# Substitutions in a nanobody against a Caldilineae DUF4265 protein

A tryptophan marks the binding site on the target, a DUF4265 domain-containing protein from Caldilineae. It sits on a β-strand, with a helix and acidic loops nearby. All structures and outcomes here are computed rather than measured, so every effect on binding is a prediction.

Target sequence: MSANAPENVHFKLTDDLWEAMAPLEGAAVTSLVIWDSSLVDESLEGPITDETRVYVDFELYLEDHILLELYGAAVLPDENSEALVGLDAIGEALSALAAEGAVIQEICADQEEGMVLVLTSESGASLFVAVTAWLQTTWDTLPEDEL

Starting nanobody: QVQLVESGGGLVQAGDSLRLSCAASGRTFSGLYMGWFRQALGKEREFVAVINWSNGNTYYTDSVKGRFTISRDNAKNTVYLQMNSLKPEDTAVYYCARDAAWVITPDGIRPLFGYWGQGTQVTVSS

Folding the sequences together gives this model.
Amino acid sequence: MSANAPENVHFKLTDDLWEAMAPLEGAAVTSLVIWDSSLVDESLEGPITDETRVYVDFELYLEDHILLELYGAAVLPDENSEALVGLDAIGEALSALAAEGAVIQEICADQEEGMVLVLTSESGASLFVAVTAWLQTTWDTLPEDEL
Amino acid sequence: QVQLVESGGGLVQAGDSLRLSCAASGRTFSGLYMGWFRQALGKEREFVAVINWSNGNTYYTDSVKGRFTISRDNAKNTVYLQMNSLKPEDTAVYYCARDAAWVITPDGIRPLFGYWGQGTQVTVSS
């Protein structure tokens, strides 16, 4: 996955799209990939470093061979918090969540109709992922199997 | 985009030392992992060494442990591979690589290397 999103991505979580995606609530996250680039990098001015990064592109490998490609995503530790800043902070938070088994708890829209995913661990910890754009597709092989 | 340029390869005798350099250029941010891979003639590319930029941890393939050292210079955006006690079996094209992504599993974080240099030849004669 690159910094440039595919042409058929979604930007708004309309009612119809939410109804199509709602069955993913409860899906286990089998693997997660964070890319060092983001859709929004090309629109930002000034330097983007590992320590200043807020937006990343994600791949969520879900059960049943479902893949969510998330573009320009920010990670929030709480619903009302500021987004995590820095690739280390983002990676550490997601790694801690994944270590306890991550699931999609909720798919919802923010005030601008952007998609927010609530990821939870089996122990009850949560991260909020606010997404600029996304695409649902499928996977054949897990990323760790290709290493 | 990120460009990686290796240098420092050459022909040396067994027992000699060489220092490879990899200069990164392009966007201002750097990945959290940089590493060295090598490919001998007729063989698949193999992992040699990697350094984690954040915590400084290094990892090496078994055949080079104790002989090779990976290090970095943040000011120059450069990663080095110091190769001591070189053997003929170290003969290969050495590639610098940088992560393009992180794979996060319950077992931890692993880099996906997605940016590669053109390679530098190291030849060790007996």
């Amino acid at each position: 996955m690159s910094a440039n999103a595919p042409e058929n991505v979604h930007f708004k979580l309309t009612d119809d799209l939410w109804e199509a995606m709602a069955p993913l609530e409860g899906a286990a996250v089998t693997s997660l990939v964070i890319w060092d680039s983001s859709l929004v990098d090309e629109s930002l001015e000034g330097p983007i470093t590992d320590e200043t990064r807020v937006y990343v592109d994600f791949e969520l490998y879900l059960e049943d061979h479902i893949l969510l490609e998330l573009y320009g995503a920010a990670v929030l530790p709480d619903e009302n918090s500021e987004a995590l800043v820095g690739l280390d902070a983002i990676g550490e938070a997601l790694s801690a969540l994944a270590a306890e088994g991550a699931v999609i708890q909720e798919i919802c829209a923010d005030q601008e109709e952007g998609m927010v995913l609530v990821l939870t661990s089996e122990s009850g910890a949560s991260l909020f992922v606010a997404v600029t754009a996304w695409l649902q597709t499928t996977w054949d092989t897990l990323p760790e199997d290709e290493l | 985009q990120v460009q990686l340029v290796e240098s420092g390869g050459g022909l040396v005798q067994a027992g000699d030392s060489l220092r490879l350099s990899c200069a990164a250029s392009g966007r201002t941010f750097s990945g959290l992992y940089m590493g060295w891979f090598r490919q001998a003639l007729g063989k698949e590319r193999e992992f040699v060494a990697v350094i984690n930029w954040s915590n400084g941890n290094t990892y090496y393939t078994d055949s080079v442990k104790g002989r090779f050292t990976i290090s970095r210079d943040n000011a120059k955006n450069t990663v080095y591979l110091q190769m001591n006690s070189l053997k003929p079996e170290d003969t290969a094209v050495y590639y610098c690589a940088r992560d393009a992504a992180w794979v996060i599993t319950p077992d931890g974080i692993r880099p996906l290397f997605g940016y590669w240099g053109q390679g530098t030849q190291v030849t060790v004669s007996s």

Numbering runs sequentially along each chain, not by an antibody scheme. At the start, the binder's CDR3 loop lies along the strand: A100, W102 and I104 form backbone hydrogen bonds with target D36, I34 and L32, respectively. Substitutions are always in the binder and are made on the parent, the best design so far.

## Round 1

T28M, A101S and G108F are predicted to be severely damaging. In the parent, A101 in CDR3 rests on target W35, G108 grazes target S95, and T28 has no steady partner. A polar serine may suit the tryptophan less well, or phenylalanine may crowd the loop, but the variant has no reliable pose to inspect. The parent stays.

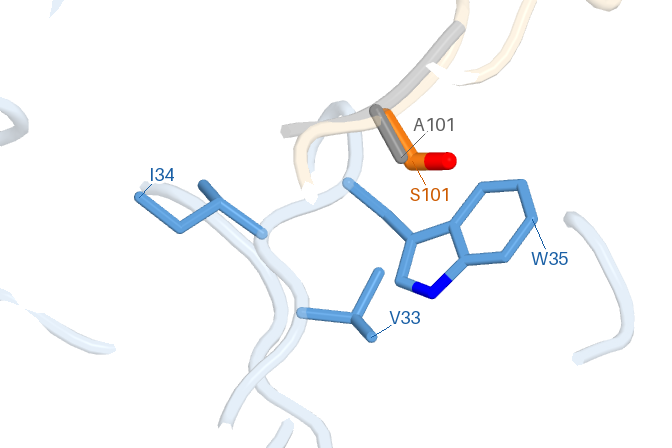
A101S, with the old side chain in gray, the new one in orange, and target V33, I34 and W35 in blue. Only one of the repeated predictions is pictured each time, with dashes for its possible hydrogen bonds; the description keeps to bonds found in a majority of the models.

## Round 2

With T105N, G108Q and Y115V, the design is far inferior by the score and is dropped. In the parent's CDR3, T105 lies against target E144 and Y115 hydrogen-bonds to target D36. No dependable pose emerges, though valine's side chain could not make that bond in any pose.

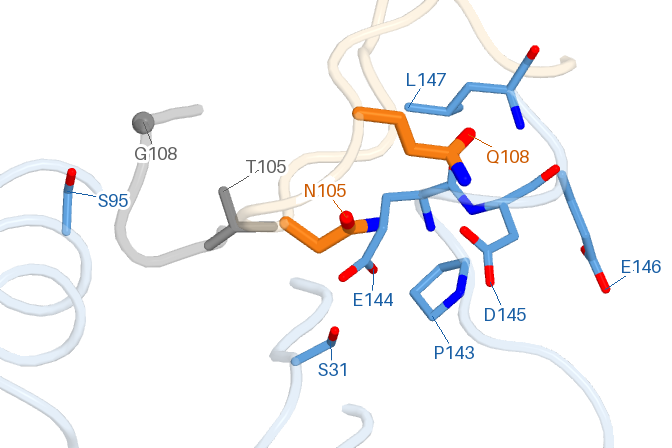
T105N and G108Q, laid onto the parent's pose, with target S95, P143 and E144.

## Round 3

D99N, A100R and V103R, all in CDR3, are predicted to make the nanobody bind more tightly. V103 touched target P143 and E144; R103 reaches target S31, V33 and P143, hydrogen-bonding to S31 and forming a salt bridge with D145. R100 keeps alanine's contacts with target W35 and D36, while N99 remains peripheral.

The pose shifts, bringing binder F47 and V50 onto target L147 at the cost of some helix packing by W102 and I104. Added positive charge plausibly suits this acidic site, although no substitution is tested alone. All three enter the new parent.

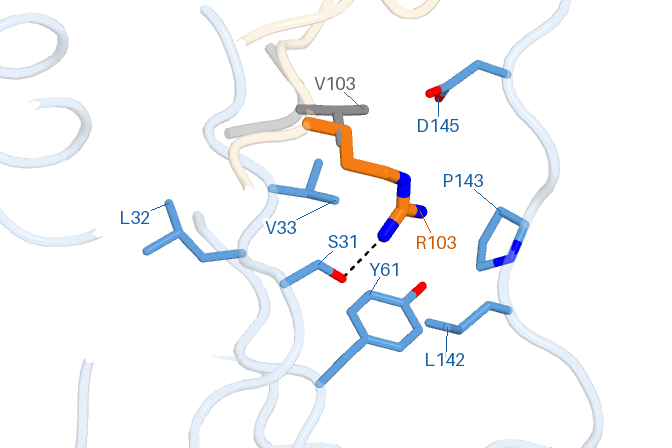
V103R with target S31, V33, P143 and D145.

## Round 4

The modelled interaction gets much weaker with R27K, W102M and F113L, so the parent stands. Its W102 packs against target I34 and D36, and F113 against target L147, while R27 only brushes the target. Removing two aromatic rings may cost packing surface, but the variant cannot be placed with confidence.

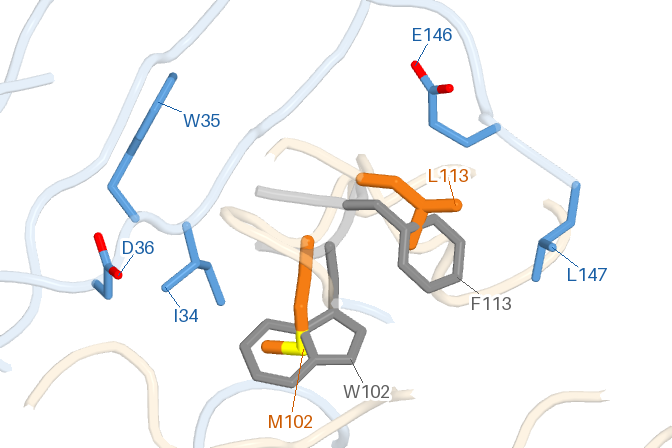
W102M and F113L with target I34, D36 and L147.

## Round 5

F29A, W102P and P106D are far inferior by the score and are discarded. No trustworthy pose results. Proline lacks the amide hydrogen used in strand pairing, so it may disrupt the bond from position 102 to target I34. Alanine also removes the CDR1 ring that lay against target D50 and L87.

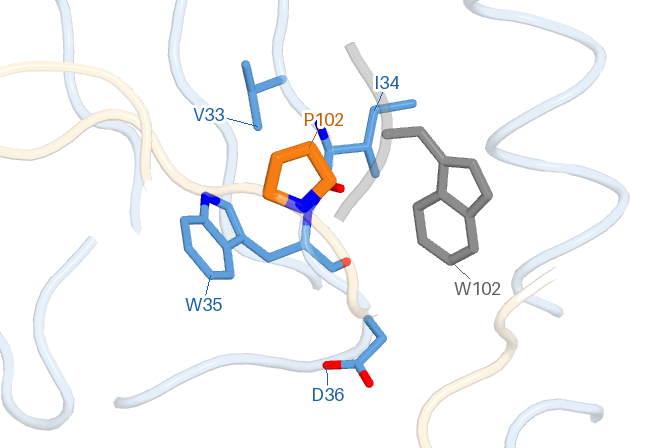
W102P, laid onto the parent's pose, with target I34, W35 and D36.

## Round 6

A variant carrying A101G, W102Y and R103V is predicted to bind more weakly. Y102 keeps the backbone bond to target I34 and adds a hydrogen bond to target D88, but G101 loses most contact with target W35. V103 gives up the bonds to target S31 and D145, and in the shifted pose binder R98 loses its salt bridge to target D36. The lost charge pairs may outweigh the gains. The parent is kept.

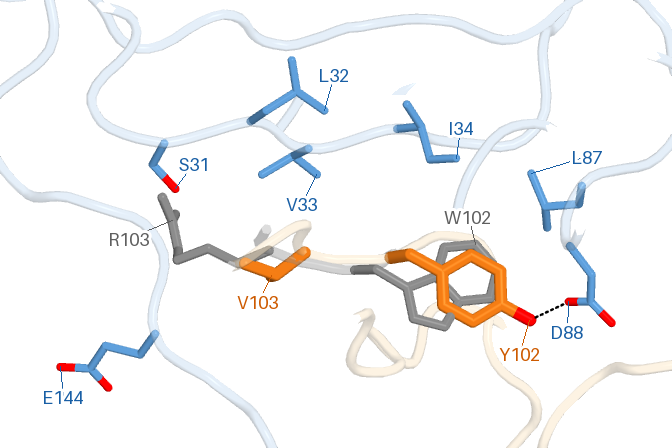
R103V and W102Y with target S31, I34, L87 and D88.

## Round 7

R103Y, I104T and R110V are predicted to be highly damaging and are not kept. Both arginines formed salt bridges with target D145, and neither replacement can. T104 retains contact with target S95 but loses the backbone bond to L32 and the packing against L32 and I34, perhaps because threonine is smaller and more polar. The pose moves, and binder F47 and V50 leave target L147.

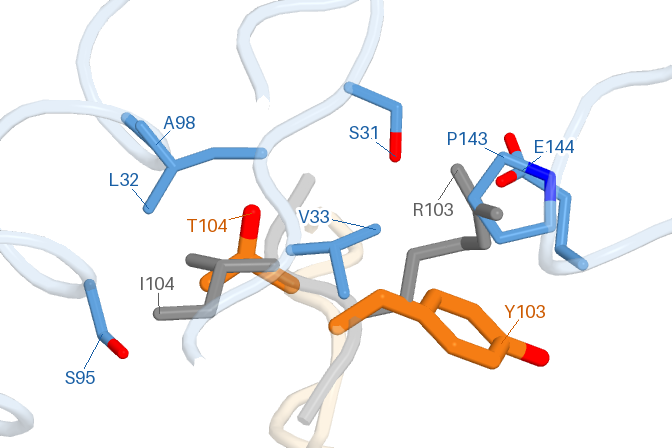
I104T and R103Y with target L32, S95 and E144.

## Round 8

R27A, F29L and Y115R weaken the modelled interaction. In CDR1, L29 fails to hold phenylalanine's contacts with target D50 and L87, and position 27 stays marginal. R115 replaces tyrosine's hydrogen bond and packing at target D36 with a salt bridge, which apparently does not make up for the losses. The parent is unchanged.

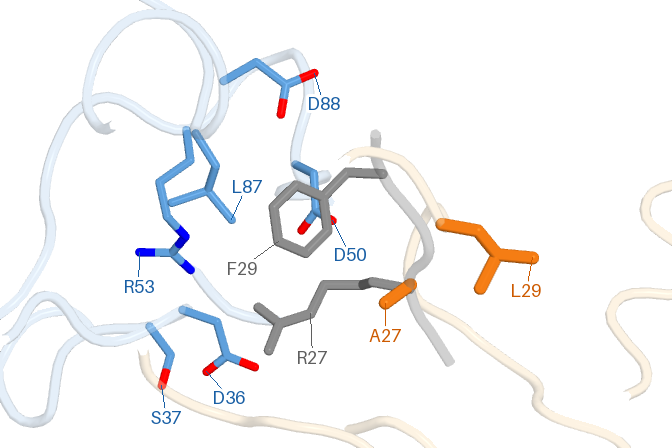
F29L and R27A with target D50, R53 and L87.

## Round 9

With S30K, P106G and P111Y, the nanobody is predicted to bind far more weakly, and the parent remains. Its S30 hydrogen-bonds to target D88 and its P111 rests on target L147. Replacing two prolines may loosen CDR3, though without a credible pose this is conjecture.

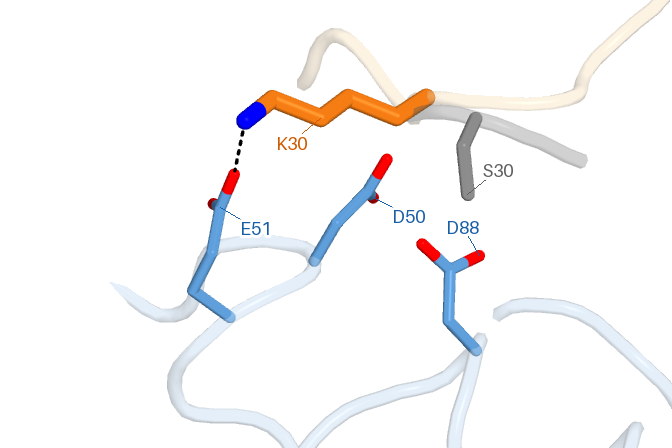
S30K with target D50, E51 and D88.

## Round 10

T28H, W102Y and I104L prove far inferior by the score and are set aside. The parent's I104 fits against target L32, I34 and S95, where leucine's different branching might sit poorly. The variant has no reliable placement, so that effect cannot be separated from the changes at 28 and 102.

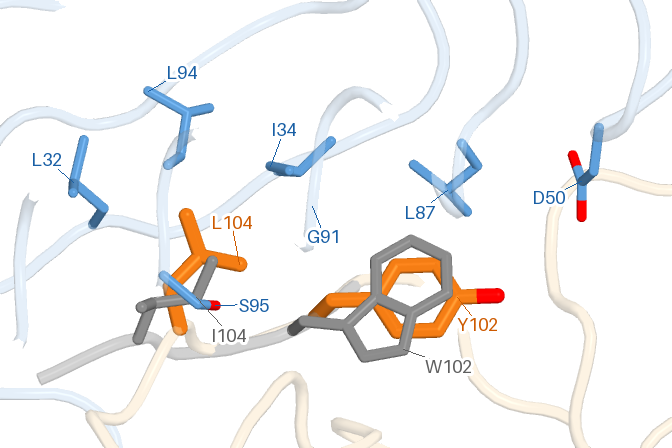
I104L and W102Y with target L32, I34, L87 and S95.

## Round 11

G31L, L32S and I109P are predicted to be advantageous. In CDR1, L31 gains hydrophobic contact with target L87, where glycine only grazed D88. Position 32 still has no steady partner, and 109 still just brushes target S95. Elsewhere, binder S30 gains a hydrogen bond to target D50, and binder Y33 and Y59 reach target L147, so part of the benefit may be indirect. This variant becomes the parent.

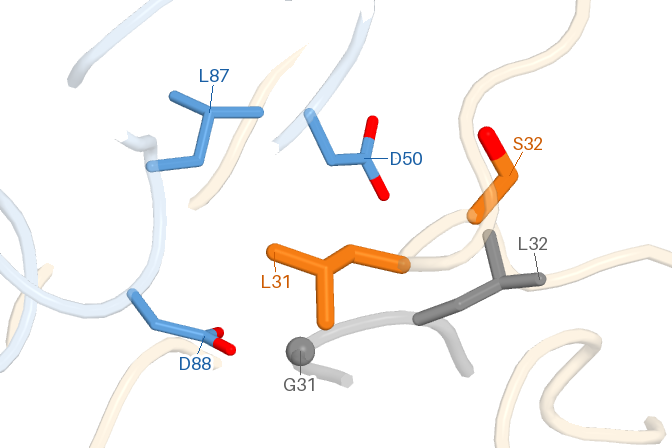
G31L and L32S with target D50, L87 and D88.

## Round 12

The modelled interaction gets stronger with W53L, A101G and W102Y, and all three are carried forward. Y102 keeps the pairing with target I34, packs against L87 and D88, and hydrogen-bonds to D88, a role suited to its hydroxyl. G101 gives up packing on target W35, and position 53 stays out of contact. Binder S30 and S32 gain hydrogen bonds to the target's L87 backbone and D88, respectively, while binder L31 leaves L87.

A101G and W102Y also appeared in round 6. That points to R103V as the liability there, although the parents differ and W53L is new.

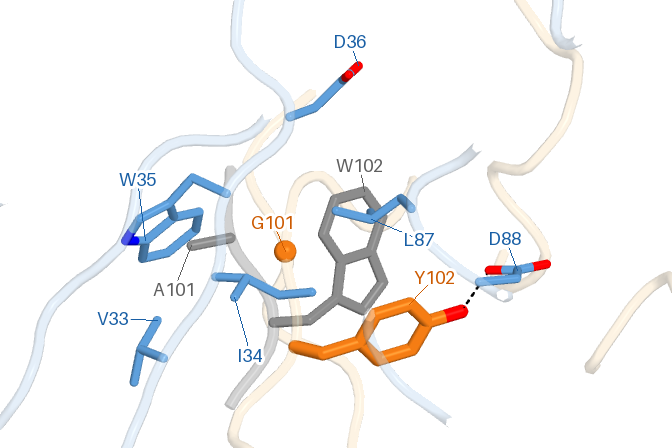
W102Y and A101G with target I34, W35, L87 and D88.

## Round 13

S30R, Y59I and P109E are predicted to be very damaging. R30 and E109 each hydrogen-bond to target S95, but the pose shifts and binder S32 and Y102 lose their bonds to target D88. In CDR2, I59 scarcely reaches target L147. The new bonds seem a poor trade, and the parent stays.

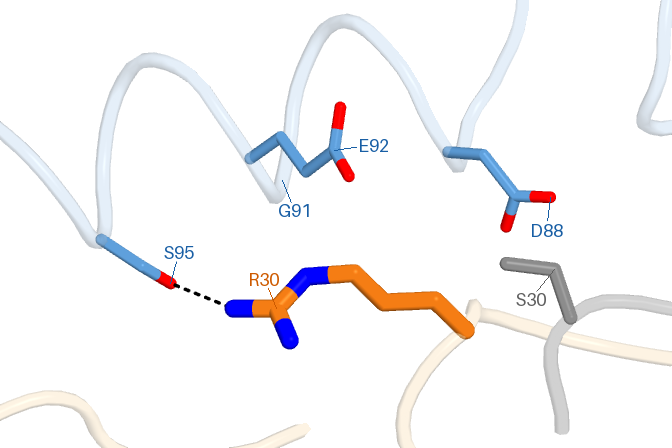
S30R, with the parent laid onto the new pose, beside target D88, E92 and S95.

## Round 14

G101Q, F113W and Y115F leave the design far inferior by the score. Q101 packs against target V33 and W35, but the pose moves, and W113 loses the backbone bond to target E146 and the packing on L147. F115, lacking the hydroxyl, no longer bonds to target D36. None is kept.

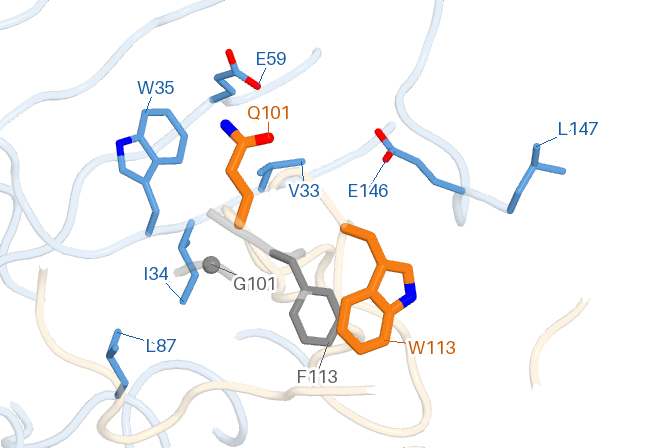
G101Q and F113W with target V33, W35, E146 and L147.

## Round 15

After L31V, R100G and R110E, the modelled interaction is much weaker. G100 keeps the backbone bond to target D36 but has no side chain to cover W35. E110 loses contact with target D145, plausibly through charge repulsion, while position 31 remains marginal. Binder V50 and Y59 also leave target L147. The parent stands.

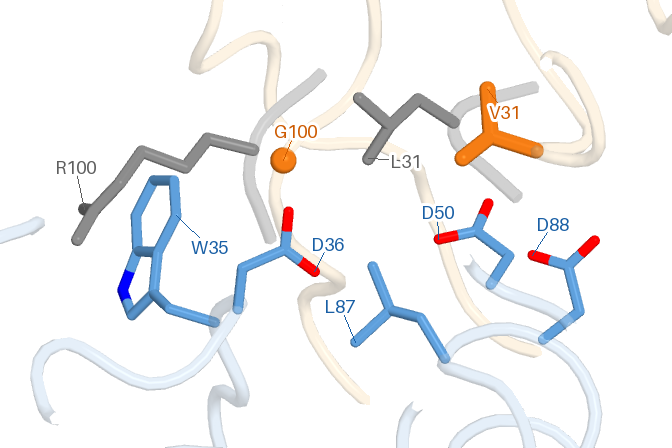
R100G and L31V with target W35, D36, D50 and L87.

## Round 16

The variant with R100G, G101A and Y102W is predicted to bind much more weakly and is dropped. A101 regains packing on target W35, but G100 loses both that contact and the backbone bond to D36. W102 still pairs with target I34, yet neither it nor binder S32 hydrogen-bonds to target D88. Losses at both strand and helix probably contribute.

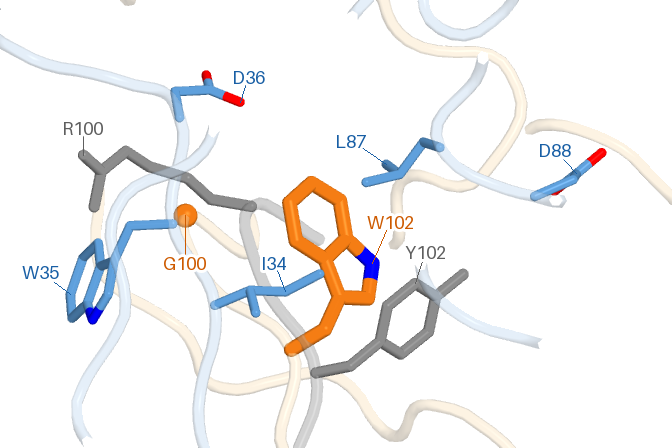
Y102W and R100G with target I34, W35, D36 and D88.

## Round 17

S32L, Y33N and V50N are predicted to be strongly damaging. Binder L32 touches target D50 but cannot supply serine's hydrogen bond to D88. Neither asparagine contacts target L147, which V50 packed against and Y33 grazed; polar amides are probably poor partners for that leucine. The parent is retained.

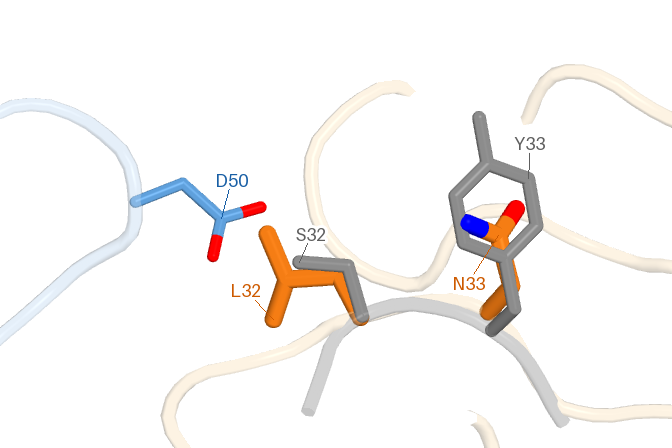
S32L and Y33N, with the parent laid onto the new pose, beside target D50.

## Round 18

R100L, G101N and G108R are far inferior by the score and are not adopted. The parent's R100 covers target W35 and pairs with D36, while both glycines touch the target only lightly. Larger residues may restrict the shape of CDR3, but there is no convincing pose to show the cause.

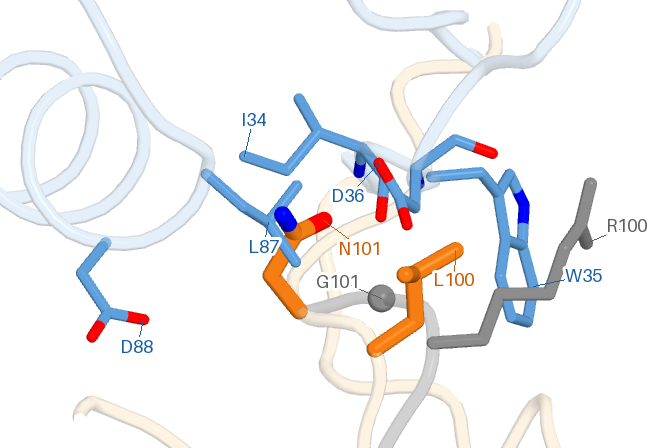
R100L and G101N, laid onto the parent's pose, with target I34, W35 and D36.

## What the target wants

The best design comes from round 12 and is far superior to the start by the score, with a confidently predicted interface. It carries G31L, L32S, W53L, D99N, A100R, A101G, W102Y, V103R and I109P.

Final nanobody: QVQLVESGGGLVQAGDSLRLSCAASGRTFSLSYMGWFRQALGKEREFVAVINLSNGNTYYTDSVKGRFTISRDNAKNTVYLQMNSLKPEDTAVYYCARNRGYRITPDGPRPLFGYWGQGTQVTVSS

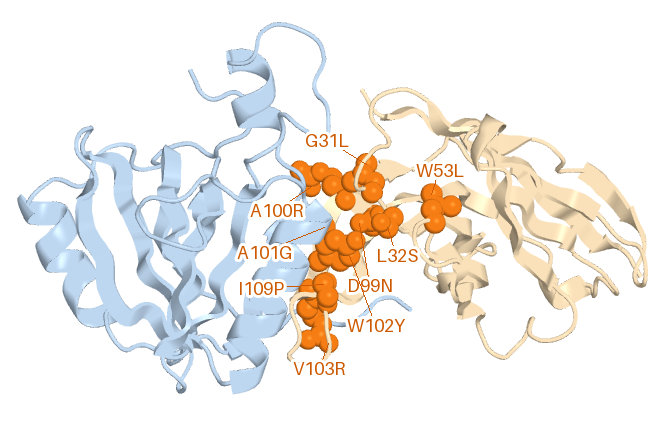
The final complex, with the target in pale blue, the binder in pale orange, and side chains that differ from the start as orange spheres.

Because substitutions came in groups, preferences at single positions are inferences. The predictions favor a CDR3 that pairs with the target strand through the backbone of positions 100, 102 and 104. Position 100 needs a side chain to cover target W35, tyrosine at 102 links target I34 to D88, and isoleucine at 104 packs between strand and helix. Arginines at 103 and 110 suit the acidic loop around target D145.

Around this core, the models favor serines at 30 and 32 for hydrogen bonds at target L87 and D88, and a tyrosine hydroxyl at 115 for target D36. Target L147 is best met by a hydrophobic cradle, here binder F47, V50, Y59, P111 and F113.

The predictions argue against glycine at 100, proline at 102, replacing I104, removing positive charge near target D145, and putting polar residues in the cradle. Every larger residue tried at 108 also came in a variant without a reliable pose, so glycine is the safer choice there.